The target was a tautomerase family protein from Pseudomonadota.

Target sequence: MPFIHIKSLPFTKSSDVAAVLEGLSRDFAKQTGIELKHIHATWEFLRPGHYAVAGKTRRRQPKTSHPLLVDLLSPDLNGAESIEIMLSCLASSLARRTGISRKNIFINHRQARSGMVFDAGTVEHW

Starting nanobody, numbered sequentially along the chain: QVQLVESGGGLVQAGGSLRLSCAASGATLTTGIMTWFRQAPGKEREFVAAVRLSDGYTTYLPSVKGRFTISRDNAKNTVYLQMSSLKPEDTAVYYCGGMPPIVSSLRGGVKYWGQGTQVTVSS

The predicted pose of the binder on its target:
């Protein structure tokens, strides 16, 4: 962890999502002090029309509606100040690397509880 | 730069109590997470307890919850592990560890380790 999952509609222009994920991971490592090897980031494109906001759908990712949907998972040892840093870092990095406004990025943070994570061959306790 | 020194280990009968201390030097600990781990012979180092220094949030290994209490004394720059109702299974070298305030991997998150203190619980 952290585990970062991003969902969006397809972009109007061809987008190098791989480059965005790589850059996002480096930005996150630099700003948080978390080693790059621990950062997992994935991107999922929703099918055209499979994202409704205010009863409206879109086929391609708008700049000012249908925010990027981001899930962030991190251990429940992270306190409120640490969470704020992580959220701000993600929003700023995504905005810079995609050209989507910070105002059009939604991030939900979820905490992983001790004993509820299987990783590297074991159930992790903390 | 930061140094952690554990003390308070020893031999104790089952059902007994011990208080471990972890004194920090080289910096005053005001942020981050202080931890206790333990390692029995032939086993991997196992998480025991942690306290987040910013707000006092604590977490415990399920098998020690209710028997062990982690606490801190900011004036002495020291973290304690009060161990009660000790069992032979608690026999291990106990290590104090320091984690940064932003935590990633649980296995690689500890930046500073103490030398360890032996706890032996006889039946």
């Amino acid at each position: 962890m952290p585990f970062i999952h991003i969902k969006s509609l397809p972009f109007t222009k061809s987008s190098d999502v791989a480059a965005v994920l790589e850059g996002l991971s480096r930005d996150f490592a630099k700003q948080t002090g978390i080693e790059l090897k621990h950062i997992h980031a994935t991107w999922e494109f929703l099918r055209p029309g499979h994202y409704a906001v205010a009863g409206k759908t879109r086929r391609r990712q708008p700049k000012t509606s249908h925010p990027l949907l981001v899930d962030l998972l991190s251990p429940d040892l992270n306190g409120a100040e640490s969470i704020e840093i992580m959220l701000s870092c993600l929003a700023s990095s995504l905005a810079r690397r995609t050209g989507i406004s910070r105002k059009n990025i939604f991030i939900n943070h979820r905490q992983a509880r001790s004993g509820m994570v299987f990783d590297a061959g074991t159930v992790e306790h903390w | 730069q930061v140094q952690l020194v554990e003390s308070g280990g020893g031999l104790v009968q089952a059902g007994g109590s011990l208080r471990l201390s972890c004194a920090a030097s080289g910096a005053t600990l005001t942020t981050g997470i202080m931890t206790w781990f333990r390692q029995a012979p032939g086993k991997e180092r196992e998480f025991v307890a942690a306290v987040r220094l910013s707000d006092g949030y604590t977490t415990y290994l399920p098998s020690v919850k209710g028997r062990f209490t982690i606490s801190r004394d900011n004036a002495k720059n020291t973290v304690y592990l009060q161990m009660s109702s000790l069992k032979p299974e608690d026999t291990a070298v106990y290590y104090c560890g320091g984690m940064p305030p932003i935590v990633s991997s649980l296995r690689g998150g500890v930046k500073y380790w103490g030398q360890g203190t032996q706890v032996t619980v006889s039946s």

The structures and binding changes described here are computational predictions, not experimental observations.

## Trial 1: V103Y

In summary, V103Y was a predicted setback. The binder's V103, in the CDR3 loop, hydrogen-bonded through its backbone to target N78. Tyrosine kept that bond and added packing against target P75, L77 and W126. Next door, binder S104 lost its packing on target H38, while binder S105 gained a hydrogen bond to it. The larger ring may have displaced the loop, and the starting design remained the running best.

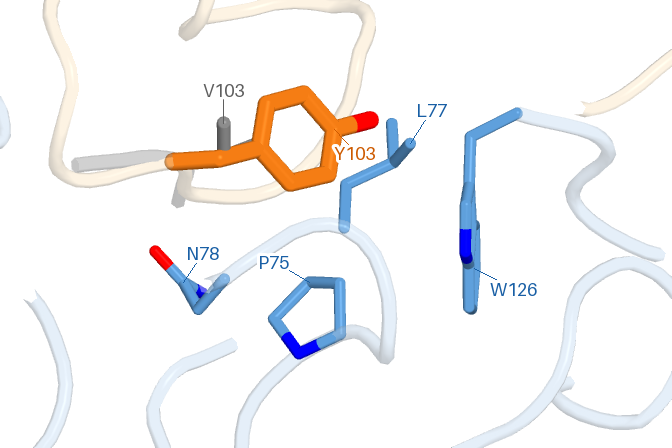
V103Y beside target P75, L77, N78 and W126, with the old side chain in gray, the new one in orange and target residues in blue. In every panel, a dashed line is a polar contact in that particular model; the text counts only contacts that most of the models share.

## Trial 2: Y57H

The change was Y57H, and the binder's modelled hold on the target became looser. This CDR2 tyrosine only grazed target D76 and L77, and histidine made no lasting contact. Binder R52 also lost its hydrogen bonds to the backbone of target D76 and N78, and binder F47 came off target H125. The tyrosine may therefore have been supporting its neighbours, and it stayed.

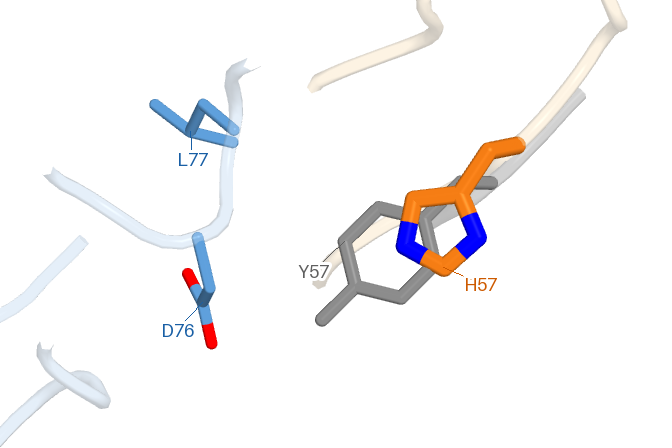
Y57H with target D76 and L77.

## Trial 3: S104R

As a result of S104R, predicted affinity was lost. Serine at this CDR3 position rested against target I34 and H38. Arginine kept those contacts, hydrogen-bonded to target H38 and the M1 backbone, and formed a salt bridge with target D119. These gains do not explain the decline, though confining a long, charged side chain may have cost more than the bonds returned. The mutation was dropped.

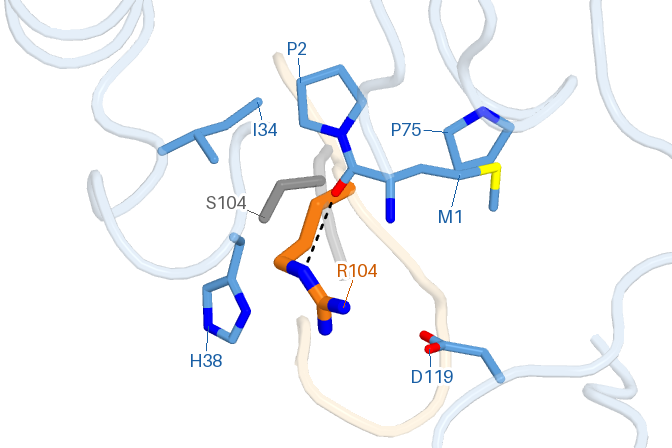
S104R among target M1, I34, H38 and D119.

## Trial 4: R52Y

Next came R52Y, and computed affinity worsened sharply. From CDR2, the binder's R52 had hydrogen-bonded to the backbone of target D76, L77 and N78 and lain against G79. With tyrosine, the binder could not be placed reliably. Arginine can donate hydrogen bonds to several backbone carbonyls at once, an arrangement that tyrosine probably could not reproduce. The arginine stayed.

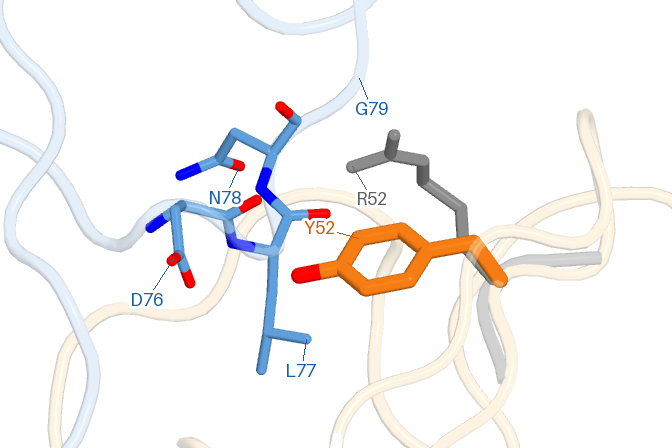
R52Y laid onto the earlier design's pose, beside target D76, L77, N78 and G79.

## Trial 5: I102Y+S105D+G108D

Comparing I102Y+S105D+G108D with the running best, the predicted binding advantage went to the variant. All three mutations lay in CDR3. Binder Y102 occupied the same largely nonpolar patch as isoleucine, formed by target T32, I34, S82, I85 and M86, and binder D105 kept serine's contact with target H38.

Where glycine had made no lasting contact, binder D108 touched target H38 and formed a salt bridge with K37, despite the like charge of target E35 nearby. Either that bridge or the aromatic ring could have helped, but the trial did not separate them. All three mutations were carried forward.

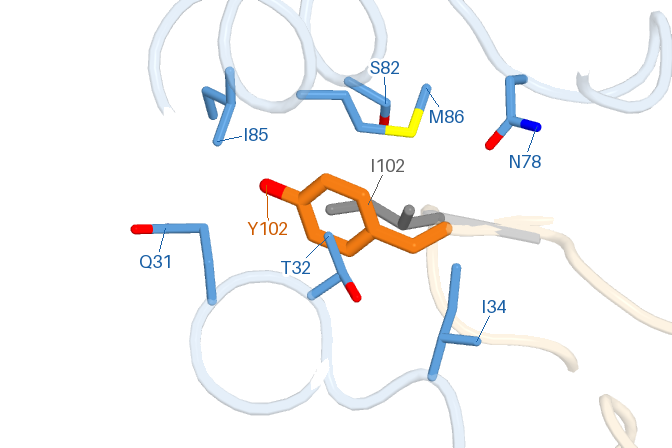
I102Y against target T32, I34, S82, I85 and M86.

## Trial 6: Y102F

Given Y102F, the model expected improved binding. Phenylalanine met the same target residues as tyrosine, including I34, I85 and M86. The only chemical difference was the missing hydroxyl, which suggests that this greasy patch preferred a ring with no polar group to bury. F102 joined the running best.

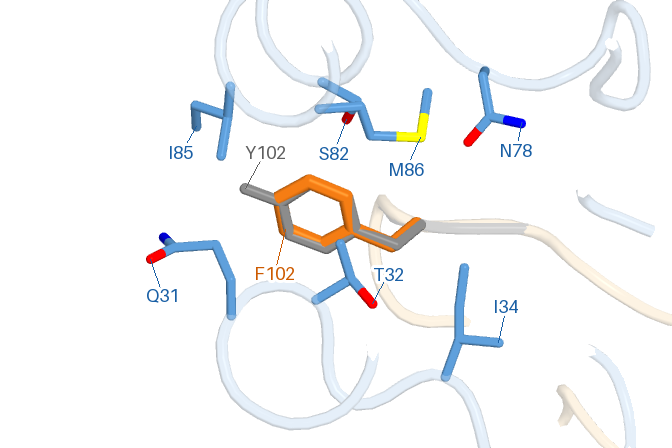
Y102F surrounded by target T32, I34, S82, I85 and M86.

## Trial 7: R52S+T59F+D108W

R52S+T59F+D108W amounted to a large predicted setback. Binder S52 lost arginine's bonds to the backbone of target D76 to N78, and binder W108 lost the salt bridge to target K37. In CDR2, F59 gave up threonine's hydrogen bond to the target W126 backbone and lay against target D76 and L77.

The binder also seemed to shift: its S54 and D55 reached target E81, while its L61 and P62 left target H125. No single mutation could be blamed, and none was kept.

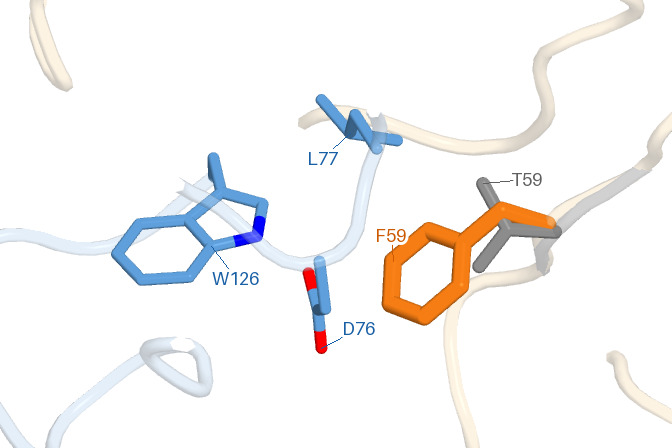
T59F near target D76, L77 and W126, with the old binder laid onto the new pose.

## Trial 8: S104A

The change was S104A, and the predicted hold was neither clearly tighter nor looser. Alanine sat against target I34 and H38 just as serine had, so the hydroxyl appeared to contribute little. The running best kept its serine.

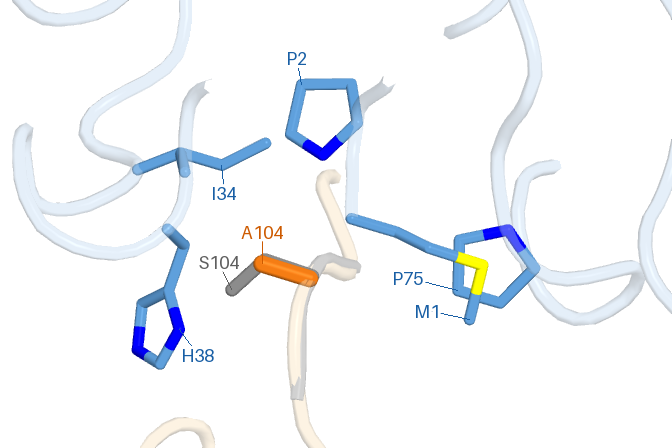
S104A next to target I34 and H38.

## Trial 9: Y57D+S104N+D105S

With Y57D+S104N+D105S, a great deal of predicted affinity was lost. In the running best, binder Y57 packed against target D76 and L77 and hydrogen-bonded to D76. Aspartate lost these contacts, perhaps through charge repulsion, and binder R52 again lost its bonds to the backbone of target D76 and N78.

Binder N104 added a hydrogen bond to target H38, whereas binder S105 left that histidine and only brushed target P75. The resemblance to Y57H pointed toward position 57 without isolating it. The set was discarded.

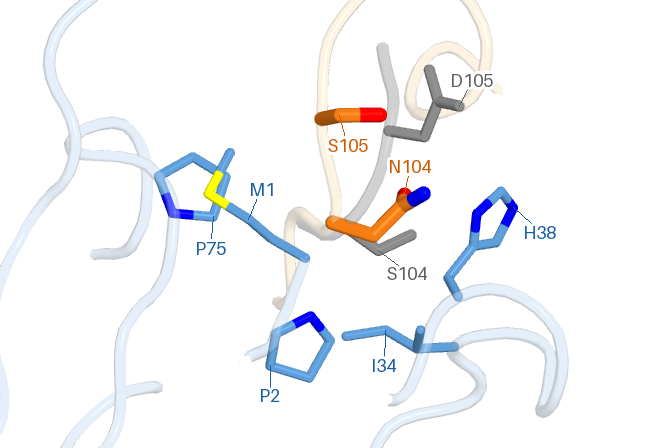
S104N+D105S with target I34, H38 and P75.

## Trial 10: T59N+S104A+G109D

Next was T59N+S104A+G109D, and computed affinity improved. Binder N59 preserved threonine's packing and backbone hydrogen bond with target W126, and traded contact with target L77 for a hydrogen bond to D76. Binder A104 still touched target I34 and H38, while position 109 in CDR3 had no lasting contact before or after.

Since S104A alone had been about neutral, the new hydrogen bond was a plausible explanation, although an indirect effect of binder D109 remained possible. All three mutations entered the running best.

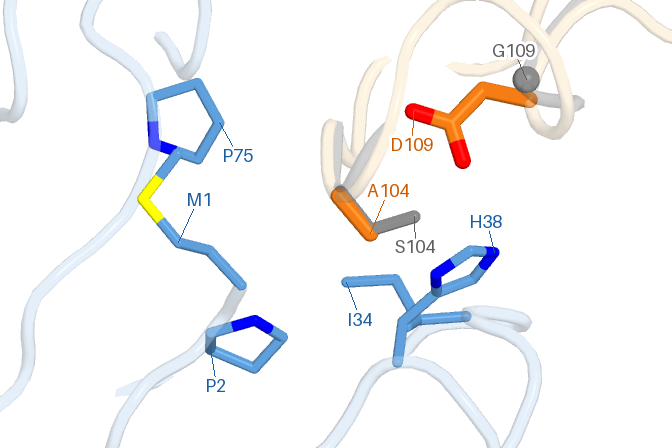
S104A+G109D, with target residues including I34 and H38.

## Trial 11: R52Y+F102K+K111Y

Between R52Y+F102K+K111Y and the running best, predicted binding favored the running best by a wide margin. No dependable complex emerged for the variant. It repeated the damaging R52Y and put a charged lysine where binder F102 had met nonpolar target I34, I85 and M86. Binder K111, in CDR3, had made no regular contact, and the effect of replacing it could not be separated. Nothing was carried forward.

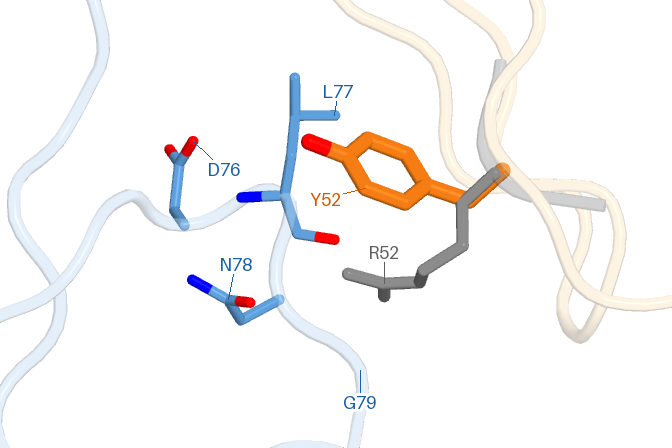
R52Y overlaid on the earlier design's pose, with target D76, L77, N78 and G79.

## Trial 12: V103N

Given V103N, binding was expected to diminish. Asparagine retained valine's backbone hydrogen bond to target N78 and its contacts with P75 and L77, but no longer packed against N78. Binder A50 and L106 also lost touch with target L77. A polar amide was probably a poor match for proline and leucine, and valine stayed.

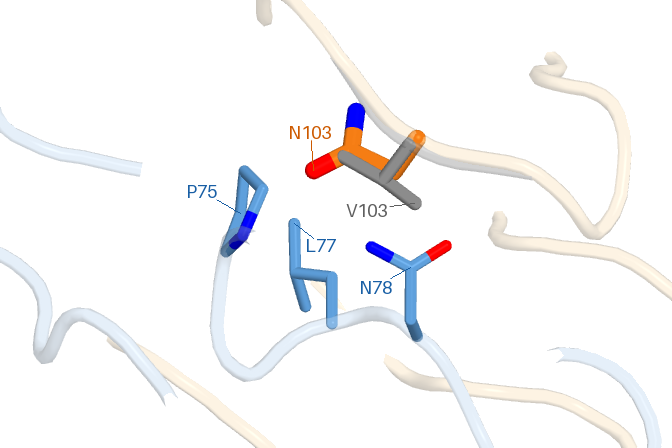
V103N beside target P75, L77 and N78.

## Trial 13: D105L

The verdict on D105L was a predicted setback. Leucine kept aspartate's contact with target H38 and also reached E124, but the neighbouring binder L106 came away from target L77. A hydrophobic side chain may have suited these polar surroundings less well, or nudged the loop. Aspartate was retained.

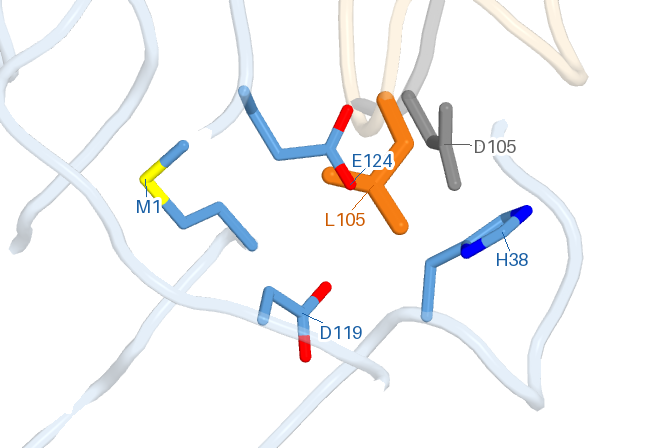
D105L among target M1, H38, D119 and E124.

## Trial 14: M99A

The change was M99A, and the modelled hold on the target became tighter. Neither residue at this CDR3 position made sustained contact with the target. Elsewhere, packing against target N78 passed from binder V103 to binder R52. The contacts do not explain the gain, though a smaller side chain may have let the loop settle differently. A99 became part of the running best.

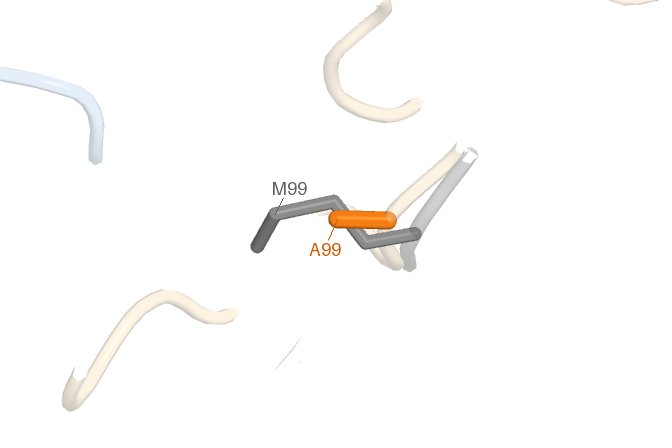
M99A, with no target residue close enough to be drawn.

## Trial 15: I33M+R52Q+A104P

As a result of I33M+R52Q+A104P, predicted affinity fell steeply. The variant's position on the target was too uncertain to assign contacts. Previously, binder I33 in CDR1 had touched target L77, and binder A104 had touched target I34 and H38. Glutamine probably could not replace arginine's bonds to the target backbone, but proline may also have distorted CDR3, and methionine's effect was unknown. The running best was unchanged.

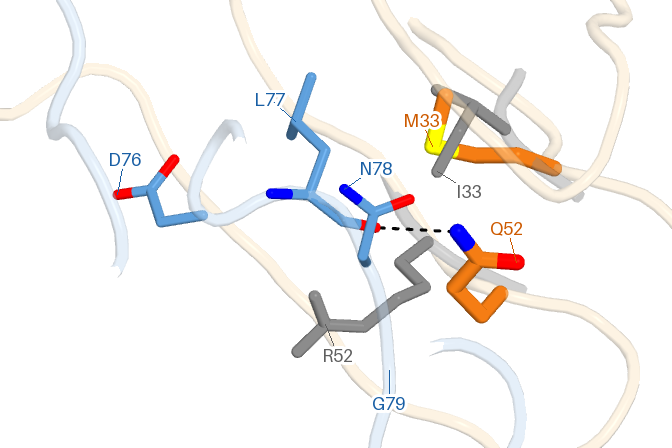
R52Q+I33M with target D76, L77, N78 and G79.

## Trial 16: R52I+Y57D+F102L

R52I+Y57D+F102L followed, and computed affinity worsened greatly. Binder I52 still touched target L77, but its side chain could offer no hydrogen bonds, and binder D57 lost tyrosine's contacts with target D76 and L77. Binder L102 covered the same target residues as phenylalanine. That made the CDR2 mutations the likelier cause, without clearing leucine. None was kept.

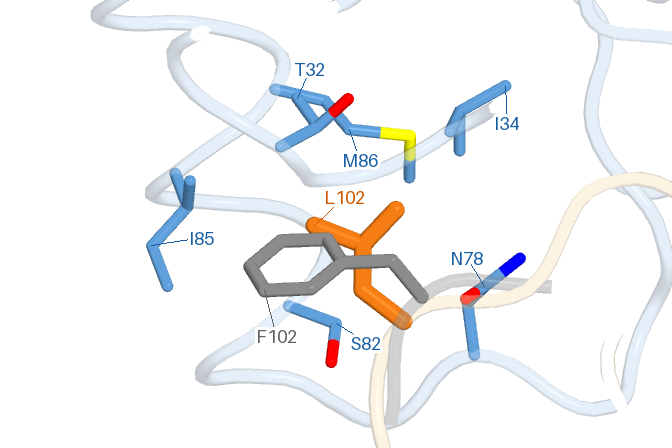
F102L against target T32, I34, S82, I85 and M86.

## Trial 17: Y57R+N59T+D105S

With Y57R+N59T+D105S set against the running best, the predicted advantage stayed with the running best. Binder R57 formed a salt bridge with target D76 and hydrogen-bonded to its backbone, but lost tyrosine's contact with L77. Binder T59 and R52 each lost their hydrogen bond to target D76, and binder S105 only skimmed target H38. The new salt bridge apparently did not cover those losses, and the mutations were dropped.

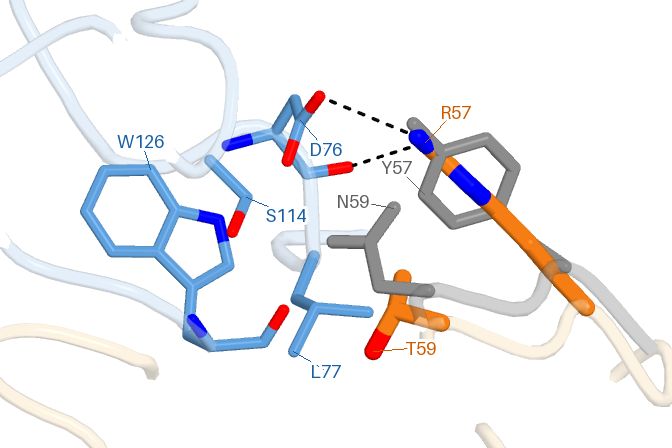
N59T+Y57R near target D76, L77, S114 and W126.

## The final design

The overall best came from trial 14 and was predicted to bind far better than the start, with a confidently modelled interface. It carried T59N+M99A+I102F+S104A+S105D+G108D+G109D.

Final sequence: QVQLVESGGGLVQAGGSLRLSCAASGATLTTGIMTWFRQAPGKEREFVAAVRLSDGYTNYLPSVKGRFTISRDNAKNTVYLQMSSLKPEDTAVYYCGGAPPFVADLRDDVKYWGQGTQVTVSS

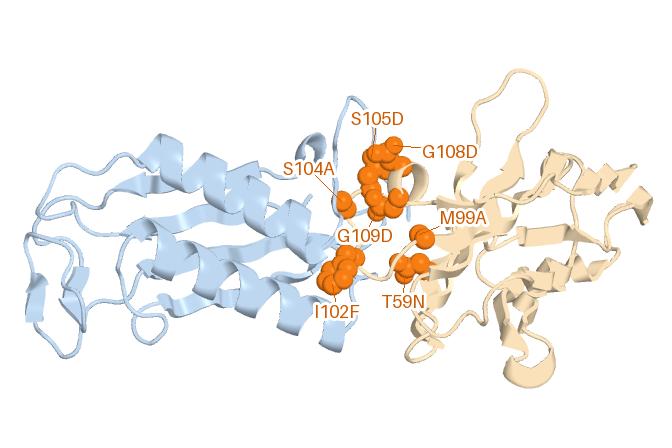
The final complex, with the target in pale blue, the binder in pale orange and side chains that differ from the start as orange spheres.

## What this target wants

At the target's D76 to G79 loop, the predictions favor hydrogen-bond donors: binder R52 for the backbone, with Y57 and N59 bonding to target D76. Every variant that replaced R52 fared far worse, and every one that replaced Y57 also fell behind, although most carried other mutations. The binder's framework residues F47, L61 and P62 covered the target's H125 and W126 end but were never varied.

In the binder's CDR3, the predictions favor a nonpolar ring at 102 for the patch around target I34, I85 and M86, a compact hydrophobic valine at 103, and small residues at 99 and 104. They also favor aspartate at binder 105 beside target H38, and probably at binder 108 opposite target K37, though that mutation was never tested alone.

The predictions argue against a bulky or polar residue at binder 103, arginine at 104 and leucine at 105. They also caution against chasing extra contacts, since V103Y, S104R and D105L each reached more of the target and each lowered predicted affinity.